Q: A lone tryptophan shares this site with several arginines. The target is bacterial holo-[acyl-carrier-protein] synthase: MIIGTGIDLVDIPRFERTLERTPRLLQRLFAPSERTLRLASLAARYAAKEALIKALGGSDGVHWTEIEIASEPSGRPVFVLSGSTAAVVAERGITSLHLSMSHDAGLATAFVVAEGAPL

The starting design is a 90-residue minibinder: GEEELKELLEDLKEEFEEAGEDPEILKIIEEIAKLVEEGFDKNKDKIIELFKEIAKKLKKSSNKRLLVLAFMLFFDDDSFEELASYNFFQ

What kind of evidence is there?

A: Every structure and binding outcome here is computed rather than measured. Substitutions always refer to the binder, and each mutant is compared with the baseline, the best design so far.

Q: What happens with p.Glu14Tyr, p.Glu15Gln, p.Asn63Gln and p.Asp78Ser?

A: The predicted effect is negative. Helices 1 and 5 lose three acids between them, and a loop amide lengthens. Neither this mutant nor the start can be placed reliably on the target, so contacts offer no explanation.

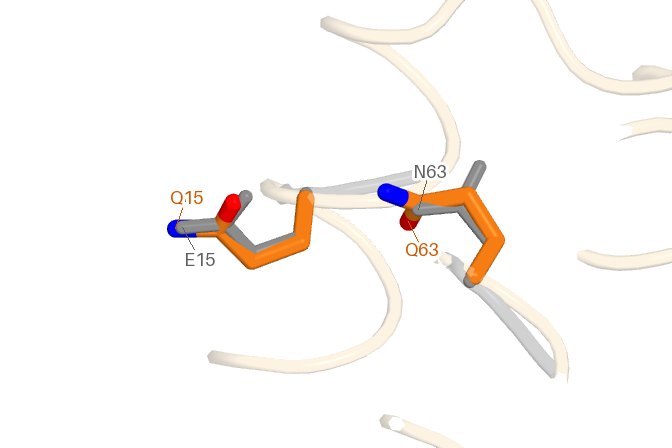
p.Glu15Gln and p.Asn63Gln, old side chains gray and new orange, with the old binder overlaid on the new pose and no target residue (otherwise blue) near enough to draw. Each close-up shows one of several predicted models, with close polar atoms joined by dashes; the description keeps to bonds found in a majority of the models.

Q: And p.Ile29Ala, p.Leu58Phe, p.Met72Ala and p.Ser79Ala?

A: This mutant is a poorer predicted binder. Side chains shrink in helices 2, 4 and 5, and a loop gains a ring, but the pose remains too uncertain to interpret.

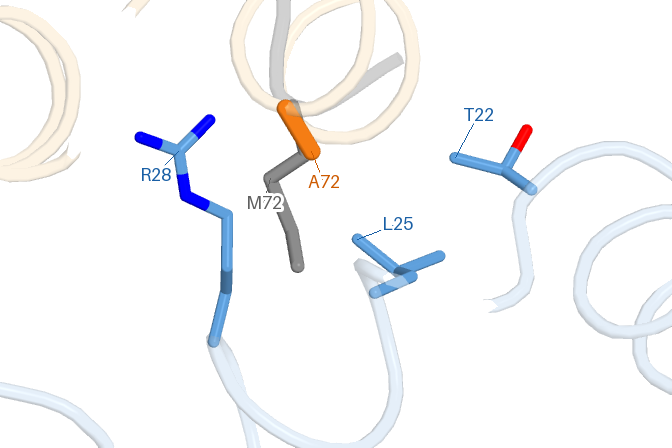
p.Met72Ala near target Thr22, Leu25 and Arg28, with the old binder overlaid on the new pose.

Q: What about p.Leu8Phe, p.Glu14Lys, p.Asp77Leu and p.Ala84Arg?

A: They are predicted to impair binding, so the start remains the baseline. Helices 1 and 5 become more positive, which might suit an arginine-rich site poorly, though no dependable pose supports that reading.

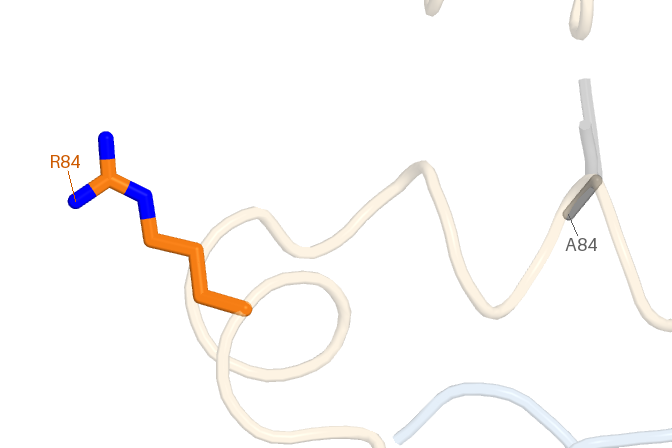
p.Ala84Arg, with the old binder overlaid on the new pose and no target residue within drawing range.

Q: How do p.Glu7Asn, p.Glu15Asp, p.Arg65Lys and p.Val68Met fare?

A: They are predicted to improve binding, and all four enter the baseline. A credible pose emerges, with salt bridges from Asp15 in helix 1 to target Arg21 and from Lys65 in helix 4 to target Asp8. Binder Asn7 and Met68 make no consistent contact. Charge pairing plausibly helps, but no substitution is isolated.

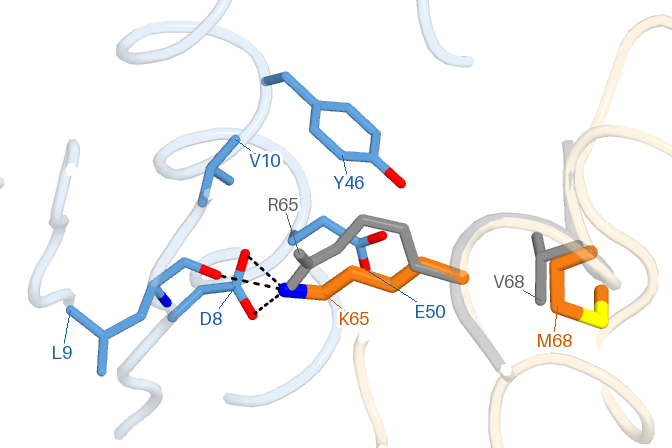
p.Arg65Lys and p.Val68Met with target Asp8, Leu9, Val10, Tyr46 and Glu50.

Q: What comes of p.Met72Asp with p.Asp77Pro?

A: The pair is predicted to weaken binding greatly. Met72, in helix 4, lay against target Arg28 and Leu29 and hydrogen-bonded to Arg28 through its backbone, while Asp77, in helix 5, grazed that arginine. Now the pose is unreliable. A charge in a greasy spot or a proline in a helix could be responsible.

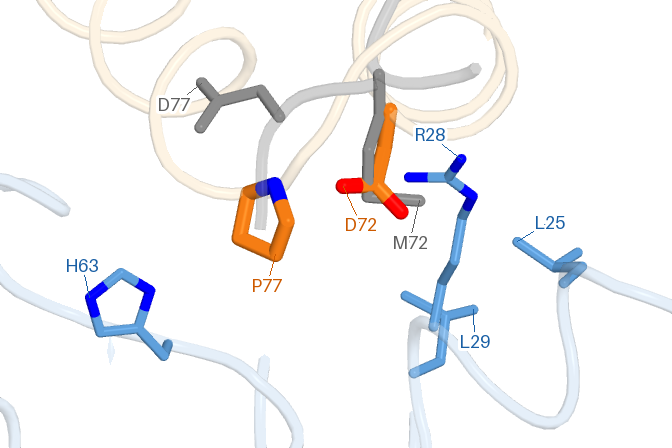
p.Met72Asp and p.Asp77Pro with target Leu25, Arg28, Leu29 and His63.

Q: And p.Met72Leu alone?

A: It gives a far poorer predicted binder, with no trustworthy pose. Leucine is still hydrophobic, so perhaps its branched shape fits target Arg28 and Leu29 less well than flexible methionine does in this baseline.

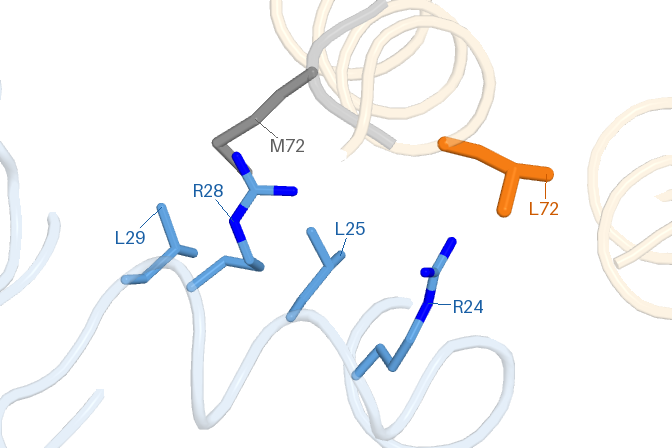
p.Met72Leu overlaid on the earlier pose, with target Arg24, Leu25, Arg28 and Leu29.

Q: What if p.Met72Leu comes with p.Leu5Asp, p.Glu81Ser and p.Ala84Ser?

A: That combination is predicted to strengthen binding and becomes the baseline. The binder shifts, and its Leu72 keeps the contacts with target Arg28 while trading Leu29 for Trp64. In helix 1, Asp5 just reaches target Arg24. Helix 5 engages more fully: Ser81 rests on target Asp60, Ser84 brushes Ser59, Phe80 leans on Ser59, and Asp77 and Asp78 meet His63. Whether leucine fits apparently depends on the accompanying substitutions.

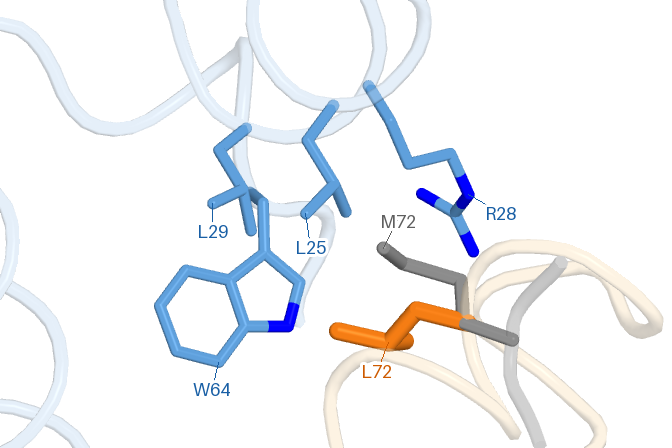
p.Met72Leu with target Leu25, Arg28, Leu29 and Trp64.

Q: How about p.Asn63Tyr, p.Lys65His, p.Leu69Met and p.Phe75Glu?

A: The predicted effect is strongly negative, and the placement becomes uncertain. Binder Lys65 bridged target Asp8 and Glu50, which a shorter, mostly neutral histidine would struggle to do. Binder Leu69 nestled against target Leu25, Leu29 and Tyr46. In the binder's loops, Asn63 hydrogen-bonded to target Arg14, and the Phe75 backbone to Arg28. Any of these could matter.

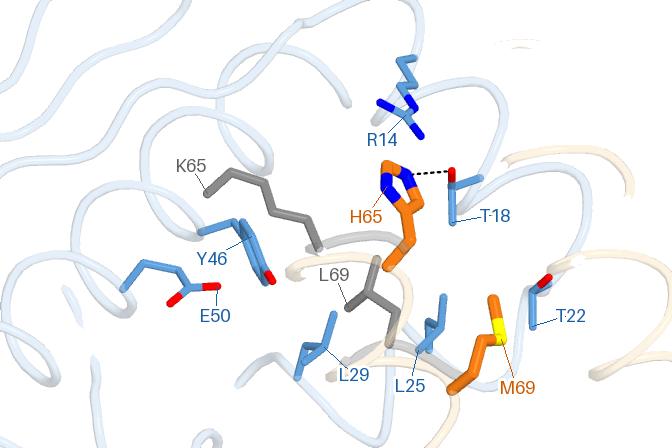
p.Lys65His and p.Leu69Met with target residues including Leu25, Leu29, Tyr46 and Glu50.

Q: What do p.Glu14Lys and p.Asp15Ala do?

A: They make a better predicted binder and are carried forward. In helix 1, position 14 has no stable partner before or after, and position 15 exchanges its bridge with target Arg21 for a glancing contact with Arg14. Binder Asn7 now hydrogen-bonds to Arg21, which may compensate.

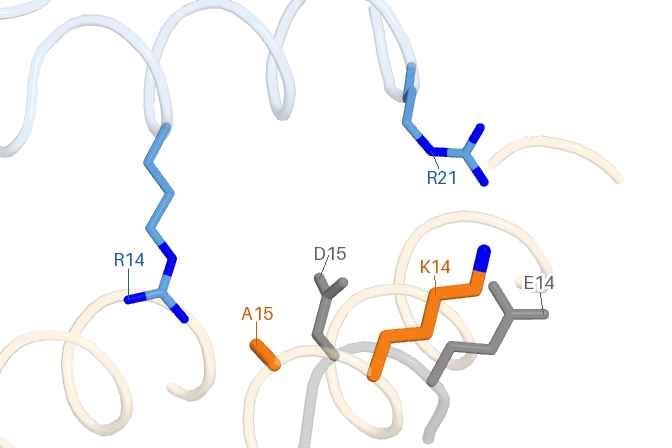
p.Asp15Ala and p.Glu14Lys with target Arg14 and Arg21.

Q: And p.Leu8Ile?

A: It is superior by the score and joins the baseline. This helix 1 leucine skimmed target Thr18, Thr22 and Leu25, whereas isoleucine skims only the threonines. The gain belongs to this substitution, but such faint contacts don't explain it.

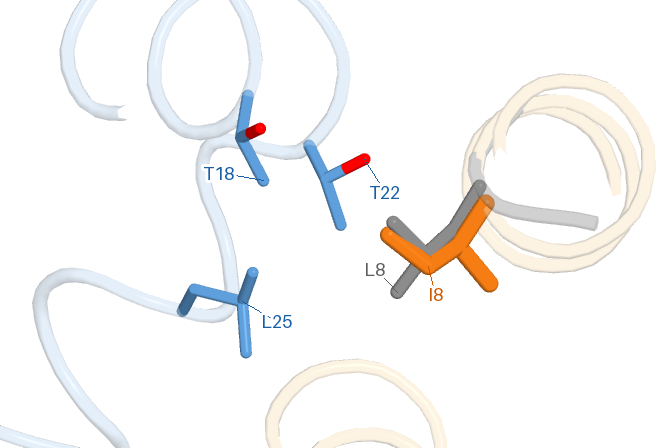
p.Leu8Ile with target Thr18, Thr22 and Leu25.

Q: What follows from p.Asp5Leu, p.Asn7Glu, p.Ile8Leu and p.Ser84Ala?

A: These reversions are predicted to impair binding severely. Gone are Asp5's salt bridge with target Arg24, Asn7's hydrogen bonds to the side chain and backbone of target Arg21, and Ser84's hydrogen bond to target Ser59. Binder Glu4 gains a bridge to Arg24 but loses its packing and backbone bond there. Glu7 finds no lasting partner, suggesting that a complementary charge also needs suitable geometry.

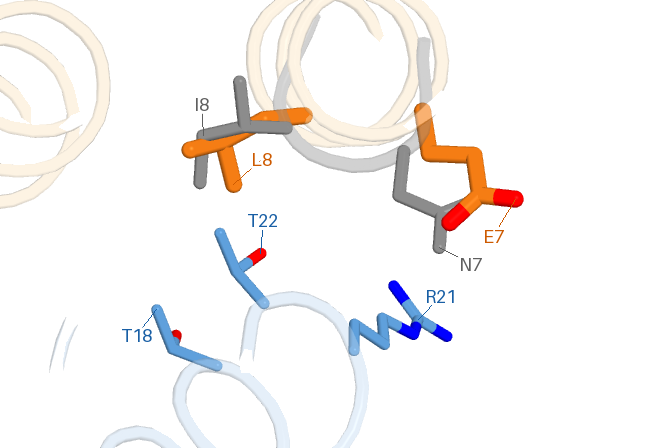
p.Asn7Glu and p.Ile8Leu with target Thr18, Arg21 and Thr22.

Q: What about p.Leu73Met, p.Phe75Asn, p.Phe80Pro and p.Ser81Pro?

A: The mutant is far inferior by the score. Leu73, in helix 4, sat against target Thr22, Arg24 and Leu25, whereas methionine merely grazes Arg24. The prolines, which probably distort helix 5, give up packing against target Ser59, Asp60 and Trp64. Binder Asn75 preserves the backbone bond to target Arg28, but the pose moves and helix 4 loses contacts with target Tyr46 and Glu50.

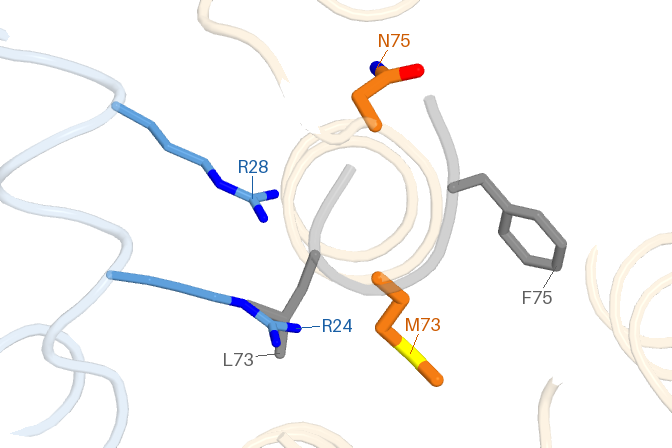
p.Leu73Met and p.Phe75Asn near target Arg24 and Arg28, with the old binder overlaid on the new pose.

Q: And p.Gly1Asp, p.Met68Lys, p.Leu73Ala and p.Phe75Asn?

A: Together they are predicted to weaken binding sharply, leaving no convincing pose. Binder Met68 lay against target Tyr46, Glu50 and Trp64. Putting a charge there and trimming binder Leu73 probably costs hydrophobic packing. Binder positions 1 and 75 bonded through their backbones, so they seem less likely causes.

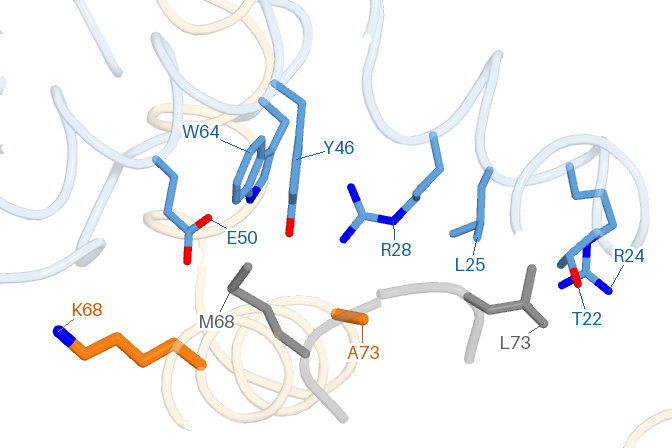
p.Leu73Ala and p.Met68Lys overlaid on the earlier pose, with target residues including Arg24, Leu25, Tyr46, Glu50 and Trp64.

Q: How does p.Gly1Asp do with p.Leu72Met?

A: Predicted binding is essentially unchanged, and the baseline stays. Binder Asp1 keeps the backbone bond to target Arg24 and adds packing there. Binder Met72 adds target Leu29 to its Arg28 and Trp64 contacts. This background seems to accept either hydrophobic residue.

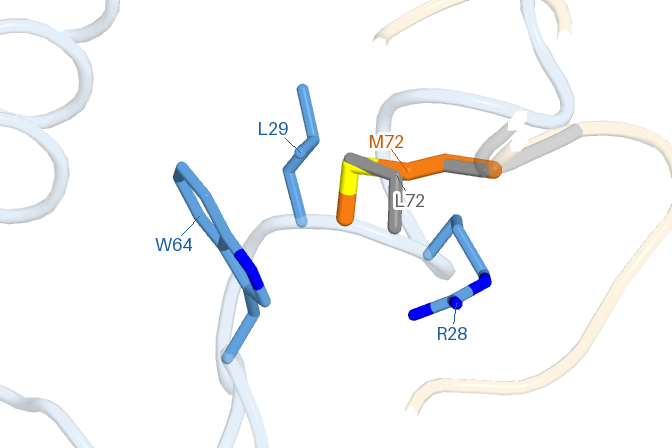
p.Leu72Met with target Arg28, Leu29 and Trp64.

Q: And p.Gly1Asp with p.Ala15Asp and p.Phe88Leu?

A: The predicted effect is positive, and all three are kept. Binder Asp15 forms a salt bridge with target Arg14, where alanine had no regular contact. Asp1 retains the backbone bond to target Arg24, and loop position 88 remains unengaged. The bridge is a plausible but unisolated cause, and binder Met68 meanwhile loses touch with target Tyr46 and Trp64.

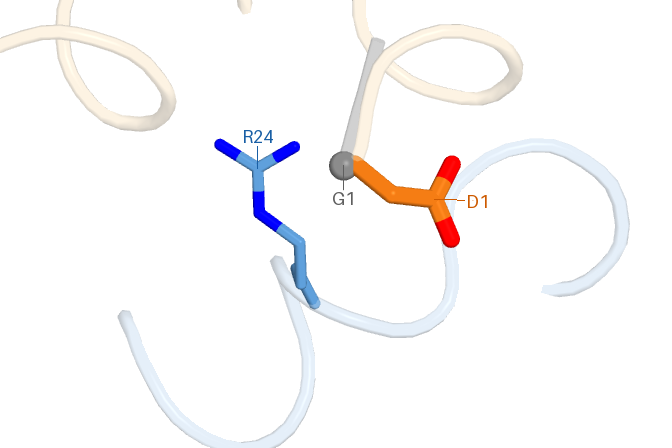
p.Gly1Asp with target Arg24.

Q: What happens with p.Asp5Leu, p.Asn7Glu, p.Ile8Leu and p.Leu72Met?

A: This is a much poorer predicted binder. Binder positions 5 and 7 again let go of target Arg24 and Arg21, and Glu4 lifts off target Thr22 and Pro23. New contacts, including Met72 with target Leu29, don't make up for it. Binder Ser84 is retained this time, which points toward the shared helix 1 reversions.

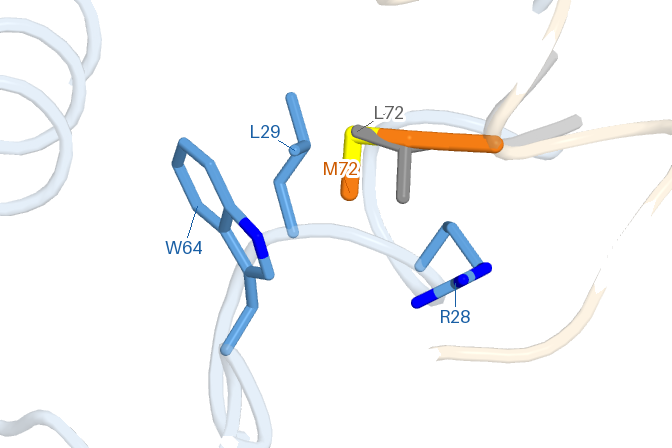
p.Leu72Met beside target Arg28, Leu29 and Trp64.

Q: What about p.Phe74Met and p.Glu82Lys?

A: They are predicted to impair binding greatly. Neither Phe74 in helix 4 nor Glu82 in helix 5 consistently touched the target, and Lys82 only brushes target Asp60. Yet the pose shifts, and binder Asp1 and Glu4 lose contacts with target Thr22, Pro23 and Arg24. The cause may be indirect, perhaps altered internal packing or charge.

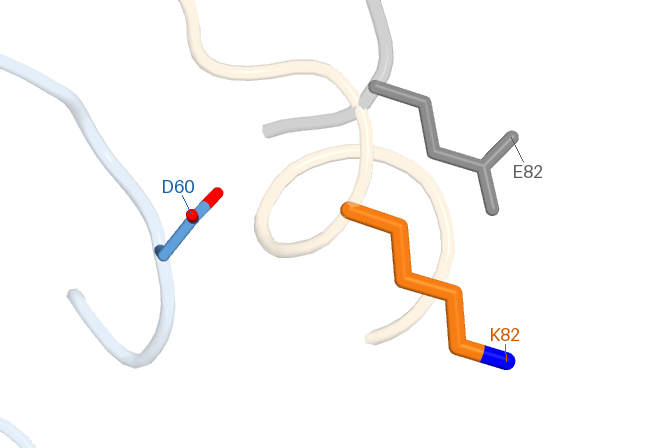
p.Glu82Lys with target Asp60.

Q: And p.Glu4Leu, p.Leu69Ala and p.Leu72Ala?

A: The predicted effect is heavily negative, with no reliable placement. Binder Glu4 lay along target Thr22, Pro23 and Arg24 and hydrogen-bonded to the Arg24 backbone, which a leucine side chain cannot do. The helix 4 alanines are probably too small to cover target Leu29, Tyr46 and Trp64 as the leucines did.

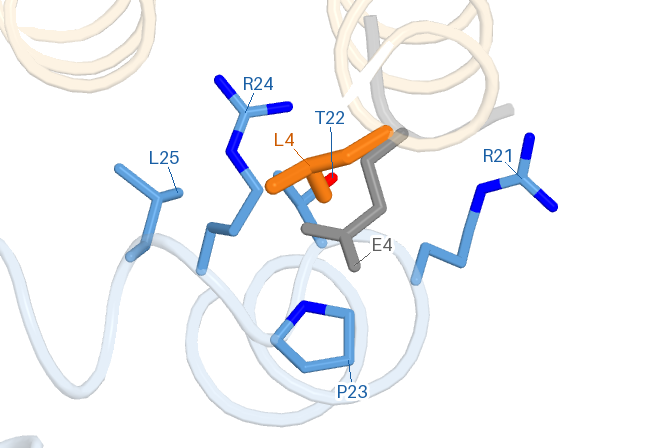
p.Glu4Leu overlaid on the earlier pose, with target Arg21, Thr22, Pro23, Arg24 and Leu25.

Q: Which design is best overall?

A: It is the baseline that took in p.Gly1Asp, p.Ala15Asp and p.Phe88Leu: DEEEDKNILEDLKKDFEEAGEDPEILKIIEEIAKLVEEGFDKNKDKIIELFKEIAKKLKKSSNKKLLMLAFLLFFDDDSFSELSSYNLFQ

It also carries Asp5, Asn7, Ile8, Lys14, Lys65, Met68, Leu72, Ser81 and Ser84 from earlier mutants. It is a far better predicted binder than the start, with a confidently modelled interface.

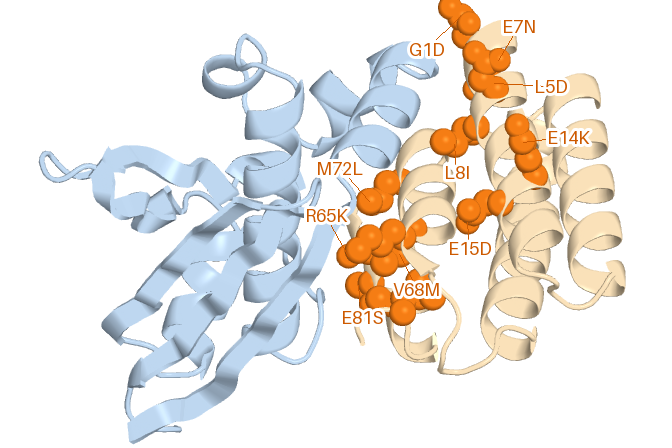
The whole final complex, target pale blue and binder pale orange, with side chains that differ from the start as orange spheres.

Q: So what does this target want from a binder?

A: The predictions favor acidic and polar side chains on helix 1, facing the target's arginines: Glu4 and Asp5 at Arg24; Asn7, Glu10 and Asp11 at Arg21; and Asp15 at Arg14. Isoleucine is preferred to leucine at binder position 8.

On helix 4, they favor Lys65 between target Asp8 and Glu50, then sizeable hydrophobic residues: Met68 against target Glu50, Leu69 against Leu29 and Tyr46, Leu72 against Arg28 and Trp64, and Leu73 against Thr22, Arg24 and Leu25. Further along the binder, Asp77 pairs with target Arg28, Phe80 covers Trp64, small polar Ser81 and Ser84 meet Asp60 and Ser59, and Phe89 rests on Ile53 and Lys54.

They disfavor mutants that shrink or charge those helix 4 hydrophobic residues, put proline in helix 5, undo Asp5 and Asn7, or replace Phe74 and Glu82 together. Most of these preferences come from grouped substitutions, and binder position 72 shows how much one residue's predicted value can depend on the rest.